Q: The target is the 2Fe-2S ferredoxin-type domain-containing protein, and the binder is a 79-residue minibinder.
Target sequence: MPDITFIHFDGTEQGLEAPEGVSVMQAATGAGVAGIVAECGGSAMCATCHVIVDEAWADQLPPPLANELEMLECTATERQPTSRLSCQIKLTAAMQGLVVRIPERQQ
Starting binder sequence: GFEELFFAVLRKMLRLLRENPYDPYETARRKLDRVIDESVAEFRRYEPVSEEEVRMLKRMQFRLLRMAVEKQERRRAAQ

Here is the predicted structure of the unmutated complex.
């Protein structure tokens, strides 16, 4: 089960383990991580699961698809170069130690 | 399904805002309202669209309008 670190906007870190195949959003909401509002069923239609992937990890994830890229234009916190929708990041064993930052707001 | 409608509406809204960066808020809002109304009416010819789904489109519209206003304010401040 890969470990994921969420860095909150205030700088505090929250680590958790989650099974391969669940999304980063599902892992966060299942563990009660604050700052991710989960309305997505994996369809990229909620801009409320925005995370900013740590630079060390950004090139190691599968690239976002067109719908994700377009929805990233609608996030409440302005999109950054390594912004992703956490519902679109399906955990794999290669993502052990993944670090994402939670933006200031989702709404 | 609704996913297709949602992203079709999103693409149209983004295009209108990019093509009309100086529209006043109310003008932009009315244009985006028209996009939603027309797209939902066309889609309803072969699938239902629930009130919750219309609300999702309206929430997206609100976010885009806020972003457009913020961009206009930044442009004025930079000039």
């Amino acid at each position: 089960m890969p470990d994921i670190t969420f860095i909150h906007f205030d700088g505090t870190e929250q680590g958790l383990e989650a099974p391969e195949g669940v999304s980063v959003m599902q892992a966060a909401t299942g563990a009660g991580v604050a700052g991710i509002v989960a309305e997505c069923g994996g369809s990229a239609m909620c801009a409320t699961c925005h995370v900013i992937v740590d630079e060390a990890w950004a090139d190691q994830l599968p690239p976002p698809l067109a719908n994700e890229l377009e929805m990233l234009e609608c996030t409440a916190t302005e999109r950054q170069p390594t912004s992703r929708l956490s519902c679109q990041i399906k955990l794999t064993a290669a993502m052990q130690g993944l670090v994402v930052r939670i933006p200031e707001r989702q709404q | 399904g609704f996913e297709e409608l949602f992203f079709a509406v999103l693409r149209k809204m983004l295009r209108l805002l990019r093509e009309n960066p100086y529209d006043p808020y109310e003008t932009a809002r009315r244009k985006l309202d028209r996009v939603i109304d027309e797209s939902v009416a066309e889609f309803r010819r072969y699938e239902p669209v629930s009130e919750e789904e219309v609300r999702m489109l309206k929430r997206m519209q609100f976010r885009l309008l806020r972003m457009a206003v913020e961009k206009q304010e930044r442009r004025r401040a930079a000039q």
All structures here, and every gain or loss in binding, are a computational model's predictions; none has been observed in an experiment. Step 1 makes A68->L + K71->R, both on the binder's helix 3. Neither old residue has a steady contact with the target. Is A68->L + K71->R harmful or helpful to the complex with the target?

A: Neither; predicted binding is roughly neutral, and the starting design remains the running best. L68 still finds no steady partner, and R71 only grazes the target's E73. Two side chains that gain almost nothing to hold would be expected to change little.

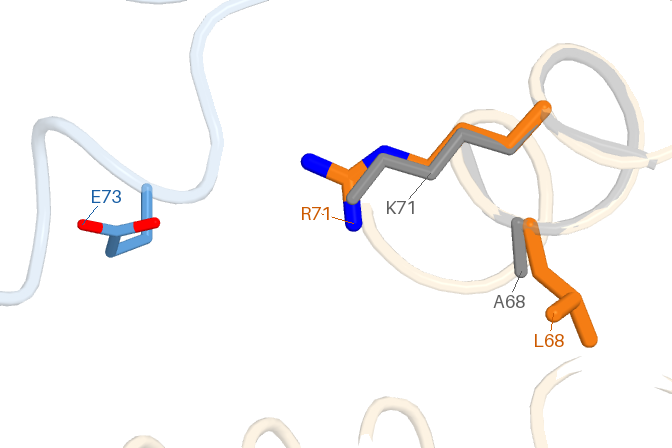
Close-up of the binder's A68->L + K71->R near the target's E73, with the old binder laid onto the new pose; old side chains are gray, new ones orange and target residues blue. Dashes in these pictures mark polar contacts in a single prediction; the text counts only contacts that most of the models share.

Q: Step 2 makes M67->R + K71->R on helix 3 of the starting design. M67 rests against the target's C74, while K71 touches nothing steadily. With this variant, does the binder become less sticky toward the target?

A: No, it is predicted to become stickier, by a clear margin, and both edits join the running best. R67 forms a salt bridge with the target's E73, packs against E73 and E78, and hydrogen-bonds to T75 and to the backbone of L72, E73 and T75. R71 has no steady contact. Elsewhere, the binder's R63 gains a hydrogen bond to the backbone of C46. The likely reason is charge: position 67 lies beside acidic residues, which suit arginine better than methionine.

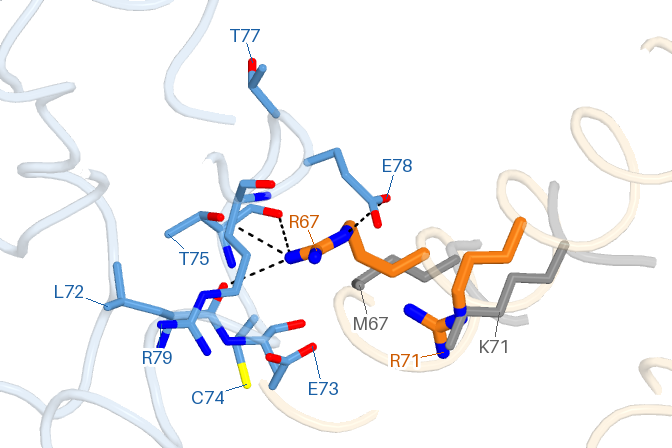
Close-up of the binder's M67->R + K71->R, with the target's E73, C74, T75 and E78 among the residues drawn.

Q: Step 3 turns to helix 1 with F2->L + L14->Y. F2 packs against the target's M45, and L14 against E70 and E73. How would the pair change the interaction with the target?

A: It would weaken it, the model predicts, so the running best is unchanged. The model can't place this variant reliably, so its new contacts are unknown. Leucine is smaller than phenylalanine and tyrosine is bulkier than leucine, so either swap could disturb the fit; the pair doesn't show which one matters.

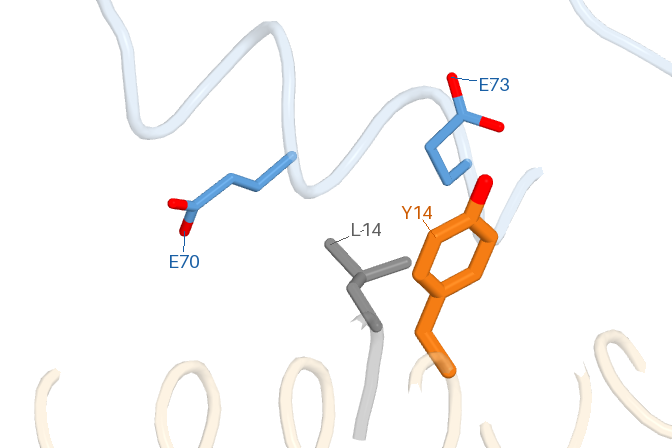
Close-up of the binder's L14->Y beside the target's E70 and E73.

Q: Step 4 makes L10->R + L64->F. On helix 1, L10 packs against the target's E70 and M71; on helix 3, L64 packs against E73 and C74. Give me a call: keep, cut, or indifferent?

A: Cut; binding is predicted to worsen by a large margin. Again there is no dependable pose to read. An arginine at position 10 might seem to suit the target's E70, but it also puts a charge where a greasy side chain met M71, which may be costly. The contribution of L64->F can't be separated.

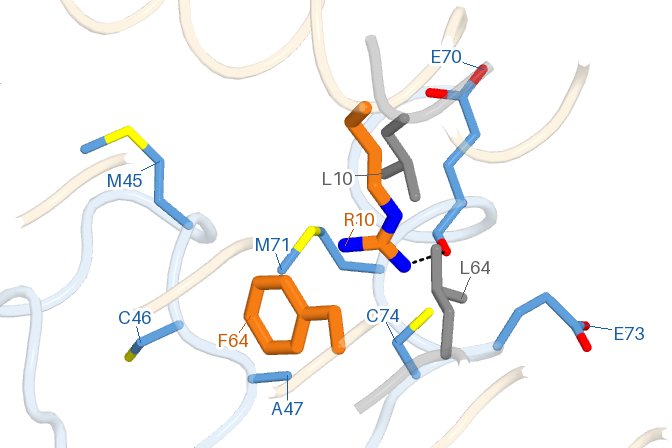
Close-up of the binder's L10->R + L64->F, with the target's E70, M71, E73 and C74 among the residues drawn.

Q: Step 5 makes F7->M + R66->L. F7, on helix 1, packs against the target's M45, N67 and M71. R66, on helix 3, sits near the target's R105, a like charge. Is this pair harmful or helpful to the complex?

A: Harmful, according to the prediction, though not drastically, and the running best stands. The model is unsure of the new pose. Removing R66 takes away a possible repulsion, yet the pair still loses. One plausible cause is the loss of F7's flat aromatic ring, but this step can't prove it.

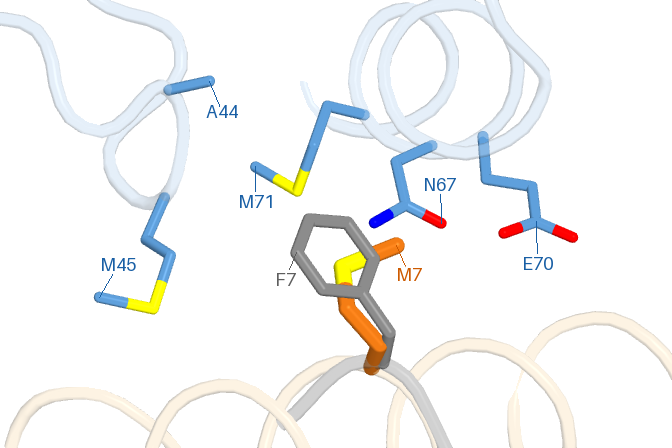
Close-up of the binder's F7->M, with the target's M45, N67 and M71 among the residues drawn.

Q: Step 6 makes F6->W + R63->S. F6, on helix 1, packs against the target's M45 and M71. R63, on helix 3, has a salt bridge with E39, a hydrogen bond to the backbone of C46 and packing on C74. Does the binder become less sticky toward the target?

A: No, about equally sticky by the model's estimate, so the edits are not carried forward. W6 keeps both methionine contacts, while S63 loses every steady one. The binder also shifts: F2, F7 and M56 leave the target's M45, while L64 reaches C46 and M71, and R67 hydrogen-bonds to the backbone of C46. These gains may offset the losses.

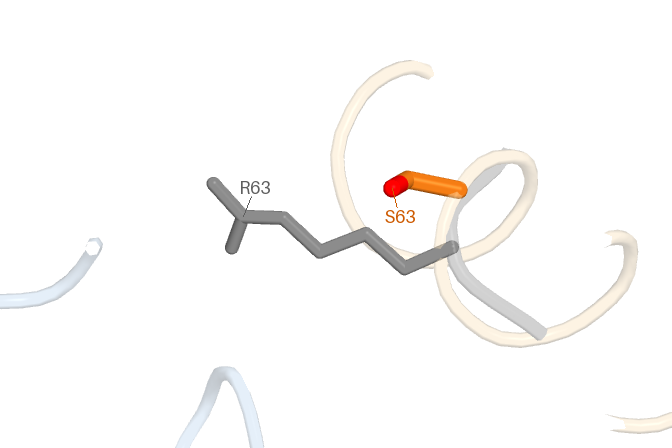
Close-up of the binder's R63->S, with the old binder laid onto the new pose and no target residue close enough to be drawn.

Q: Step 7 makes F7->M + L14->M, both on helix 1. In the running best, F7 packs against the target's M45, N67 and M71, and L14 against E70 and E73. How would this change the interaction?

A: It would weaken it, with a plain predicted loss, and the running best stays. No trustworthy pose comes with the variant. F7->M has now appeared in two losing pairs with different partners, which fits a preference for an aromatic ring at position 7, though neither step tests it alone.

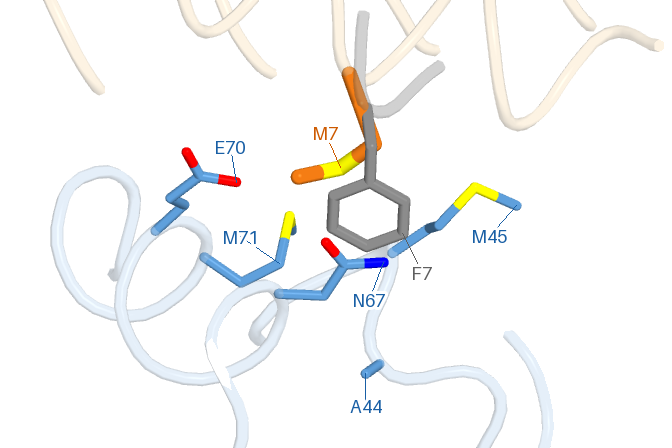
Close-up of the binder's F7->M, with the target's M45, N67 and M71 among the residues drawn.

Q: Step 8 makes Q61->M + A68->L on helix 3. Neither Q61 nor A68 has a steady target contact in the running best. Keep, cut, or indifferent?

A: Keep; binding is predicted to improve by a large margin, and both edits enter the running best. L68 now packs against the target's C74, while M61 touches nothing steadily. The pose shifts too: M60 reaches M45, F7 reaches E70 and E3 hydrogen-bonds to N67, while F2 and E3 come off M45 and L14 comes off E70. A larger greasy side chain at position 68 probably helps fill space near C74. A68->L did little in step 1, before R67 was present, so the setting, or Q61->M, may matter.

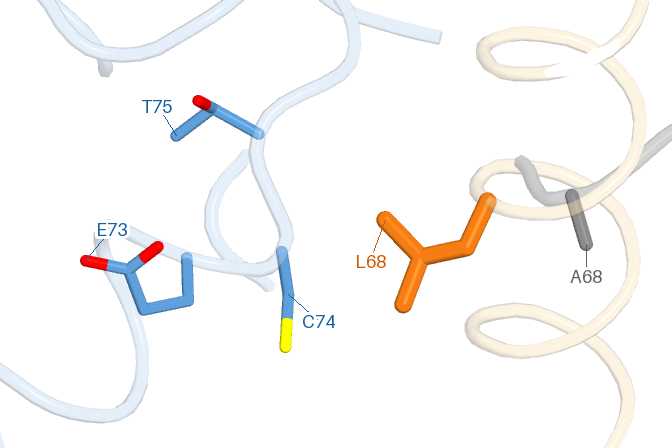
Close-up of the binder's A68->L near the target's E73, C74 and T75, with the old binder laid onto the new pose.

Q: Step 9 makes F7->Y + R67->L. F7 packs against the target's M45, N67, E70 and M71. R67 hydrogen-bonds to the backbone of C46 and C74 and packs on T75 and A76. Harmful or helpful?

A: Harmful, and by a large predicted margin; the running best holds. Y7 keeps M45, N67 and M71 and adds a hydrogen bond to the backbone of A44, but loses E70. L67 still packs on T75 and A76 without either hydrogen bond. Leucine's side chain can't form such bonds, which is a likely part of the loss.

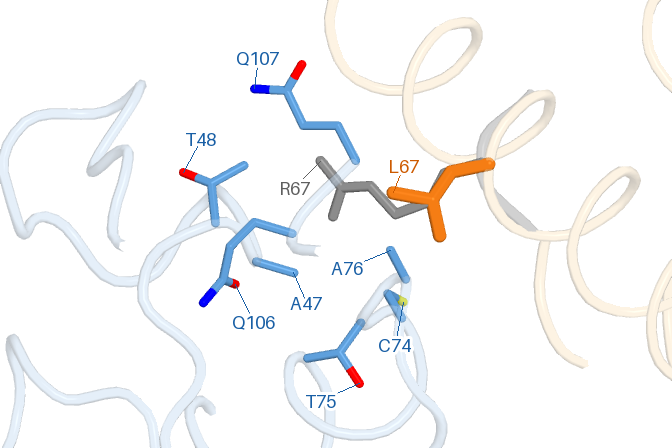
Close-up of the binder's R67->L, with the target's C74, T75 and A76 among the residues drawn.

Q: Step 10 makes L10->N + L68->A. L10 packs against the target's E70, M71 and C74, and L68 against C74. Does this make the binder less sticky?

A: Yes, much less sticky, the model predicts, and neither edit is kept. N10 has only marginal contact with the same three residues, and A68 has none that lasts. L14 gains E70 and E73, but that doesn't rescue the design. Both edits remove greasy bulk, and the polar asparagine is a poor match for M71, so the loss is unsurprising, though it can't be divided between them.

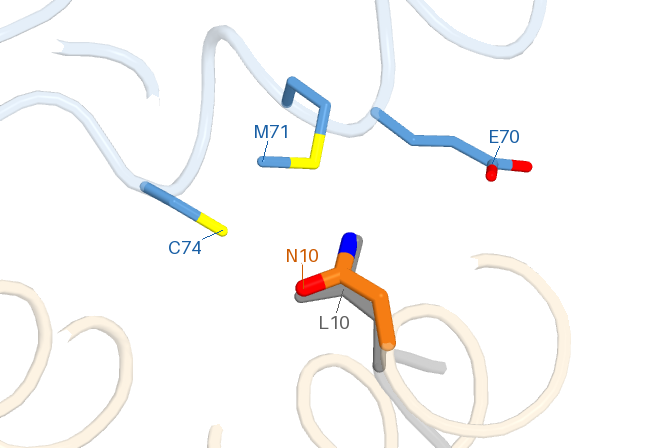
Close-up of the binder's L10->N beside the target's E70, M71 and C74.

Q: Step 11 makes L64->M + R74->W on helix 3. L64 packs against the target's M71. R74 hydrogen-bonds to the backbone of A76 and packs on R105, despite the like charge. How would this change the interaction?

A: It would weaken it severely, by prediction, leaving the running best as it was. M64 holds M71 and adds C74, but W74 merely brushes R105, and R67 loses its packing on T75. The missing hydrogen bond to A76 may explain part of the drop; easing the clash of charges evidently doesn't make up for it.

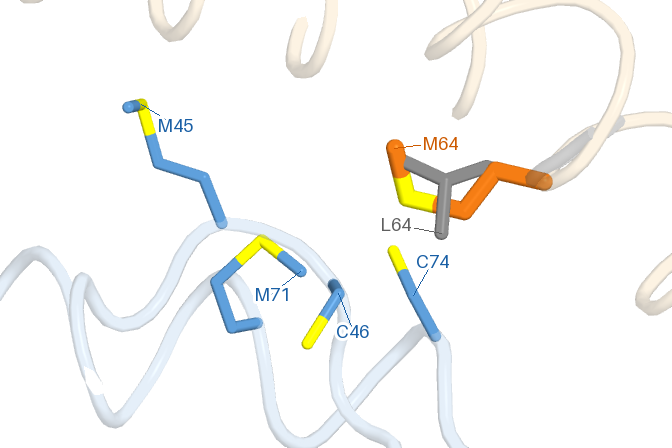
Close-up of the binder's L64->M, with the target's M71 and C74 among the residues drawn.

Q: Step 12 makes L10->V + Q72->R. L10, on helix 1, packs against the target's E70, M71 and C74. Q72, on helix 3, has no steady contact. Keep, cut, or indifferent?

A: Keep; predicted binding improves plainly, and both edits join the running best. V10 packs on M71 alone, and R72 still touches nothing steadily. L14 gains E73 and C74, while F7 loses E70. Valine is smaller but still greasy, so it may let neighboring L14 settle closer. Even so, the contacts don't fully account for the gain.

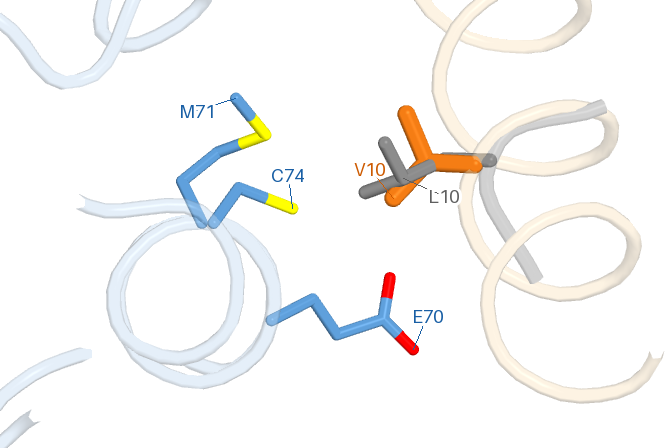
Close-up of the binder's L10->V beside the target's E70, M71 and C74.

Q: Step 13 makes E3->K + R71->P. E3, on helix 1, has no steady contact. R71, on helix 3, now hydrogen-bonds to the backbone of the target's E73 and T75 and packs on E78. Is the pair harmful or helpful?

A: Harmful, with a large predicted loss, so the running best remains. K3 lightly touches S43, M45 and N67, while P71 touches nothing steadily. R74 loses A76 and R105, and R75 loses E78. Proline fits poorly inside a helix and lacks arginine's charge, which could explain losses on both sides of position 71.

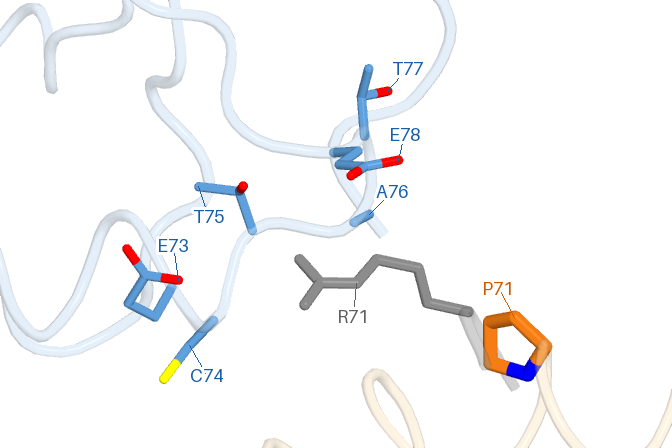
Close-up of the binder's R71->P, with the target's E73, T75 and E78 among the residues drawn.

Q: Step 14 makes E3->S + R71->Y. As before, E3 is free of steady contact, and R71 holds the backbone of E73 and T75 and packs on E78. Does the binder become less sticky?

A: Yes, far less sticky in the model's view, and the running best doesn't change. S3 just reaches M45. Y71 packs on T77 and E78 but makes neither backbone hydrogen bond, and R74 loses its bond to A76. Tyrosine offers size without a positive charge, probably a poor trade beside the acidic E78.

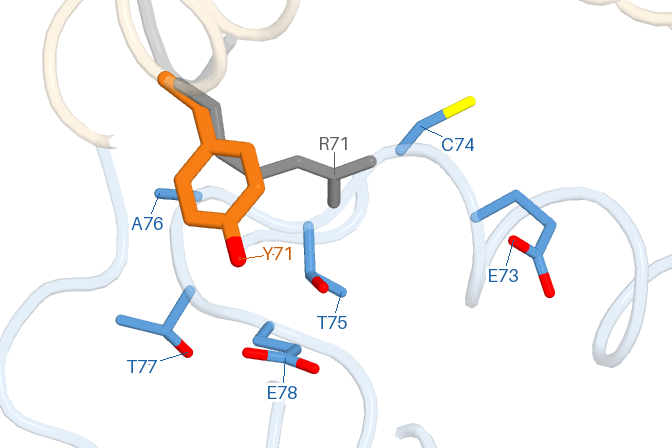
Close-up of the binder's R71->Y, with the target's E73, T75, T77 and E78 among the residues drawn.

Q: Step 15 makes L64->Y + R67->L. L64 packs against the target's M71; R67 hydrogen-bonds to the backbone of C46 and C74 and packs on T75 and A76. How would this change the interaction?

A: It would weaken it greatly, the model predicts, and both edits are dropped. Y64 packs on M71 and C74 and hydrogen-bonds to the backbone of M45, but L67 keeps only packing, on C74. L14 and L68 both lose C74, and R74 loses its bond to A76. As in step 9, trading arginine for leucine at position 67 gives up hydrogen bonds, a likely contributor.

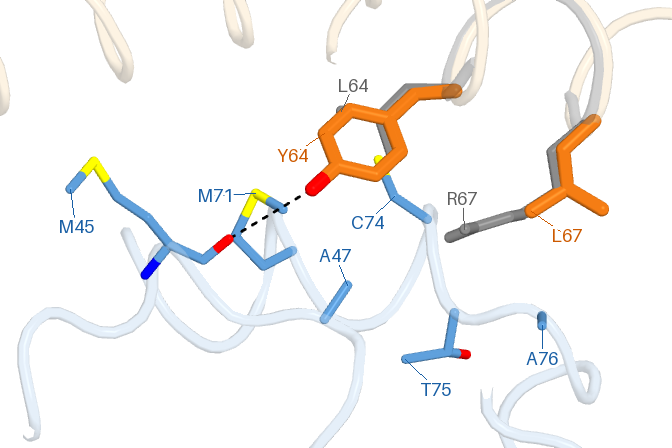
Close-up of the binder's L64->Y + R67->L, with the target's M71, C74, T75 and A76 among the residues drawn and the old binder laid onto the new pose.

Q: Step 16 makes R45->K + E70->R, on the binder's helices 2 and 3. Neither old residue has a steady target contact. Keep, cut, or indifferent?

A: Indifferent; predicted binding is flat, and the running best stays. K45 and the binder's R70 also have no steady contact, which fits the small effect.

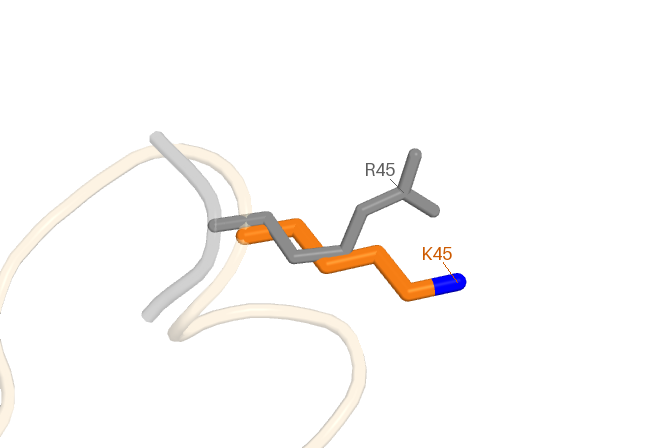
Close-up of the binder's R45->K, with no target residue close enough to be drawn.

Q: Which design is the best overall?

A: The one reached at step 12, predicted to bind far better than the start. It carries L10->V, Q61->M, M67->R, A68->L, K71->R and Q72->R.
Final binder sequence: GFEELFFAVVRKMLRLLRENPYDPYETARRKLDRVIDESVAEFRRYEPVSEEEVRMLKRMMFRLLRRLVERRERRRAAQ

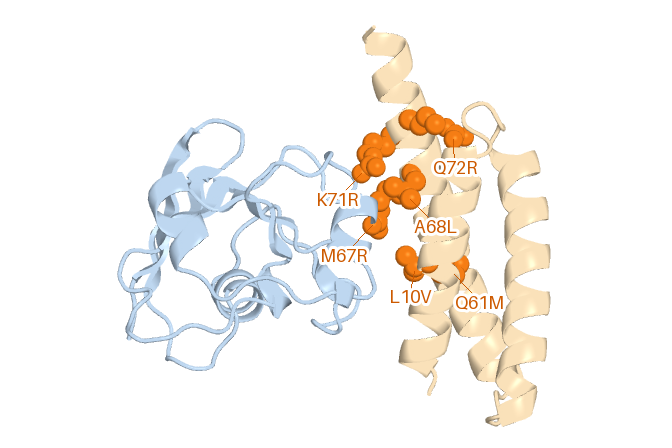
The whole final complex, with the target pale blue, the binder pale orange and the side chains that differ from the start shown as orange spheres.

Q: What does this target want from a binder?

A: The predictions favor two kinds of contact. On helix 1, greasy side chains face the target's M45, M71 and C74: F6, F7, V10 and L14. Position 7 seems to want phenylalanine, since methionine and tyrosine appear only in losing pairs. Position 10 accepts valine, but arginine and asparagine came with heavy losses. Tryptophan at 6 looks tolerable.

On helix 3, L64 and L68 add greasy contact with M71 and C74, while R67, R71 and R74 hydrogen-bond to the backbone between C46 and A76, near the acidic E73 and E78. The predictions favor keeping those arginines: leucine at 67, proline or tyrosine at 71 and tryptophan at 74 all came with large losses. Leucine also looks safest at 64, where phenylalanine, methionine and tyrosine fared badly. R63 pairs with E39, but seems less critical, since serine there, alongside F6->W, left binding flat.

Avoid polar or charged residues at position 10, and don't trade the arginines for bulk alone. Nearly all of this comes from paired edits, so each position's share remains uncertain.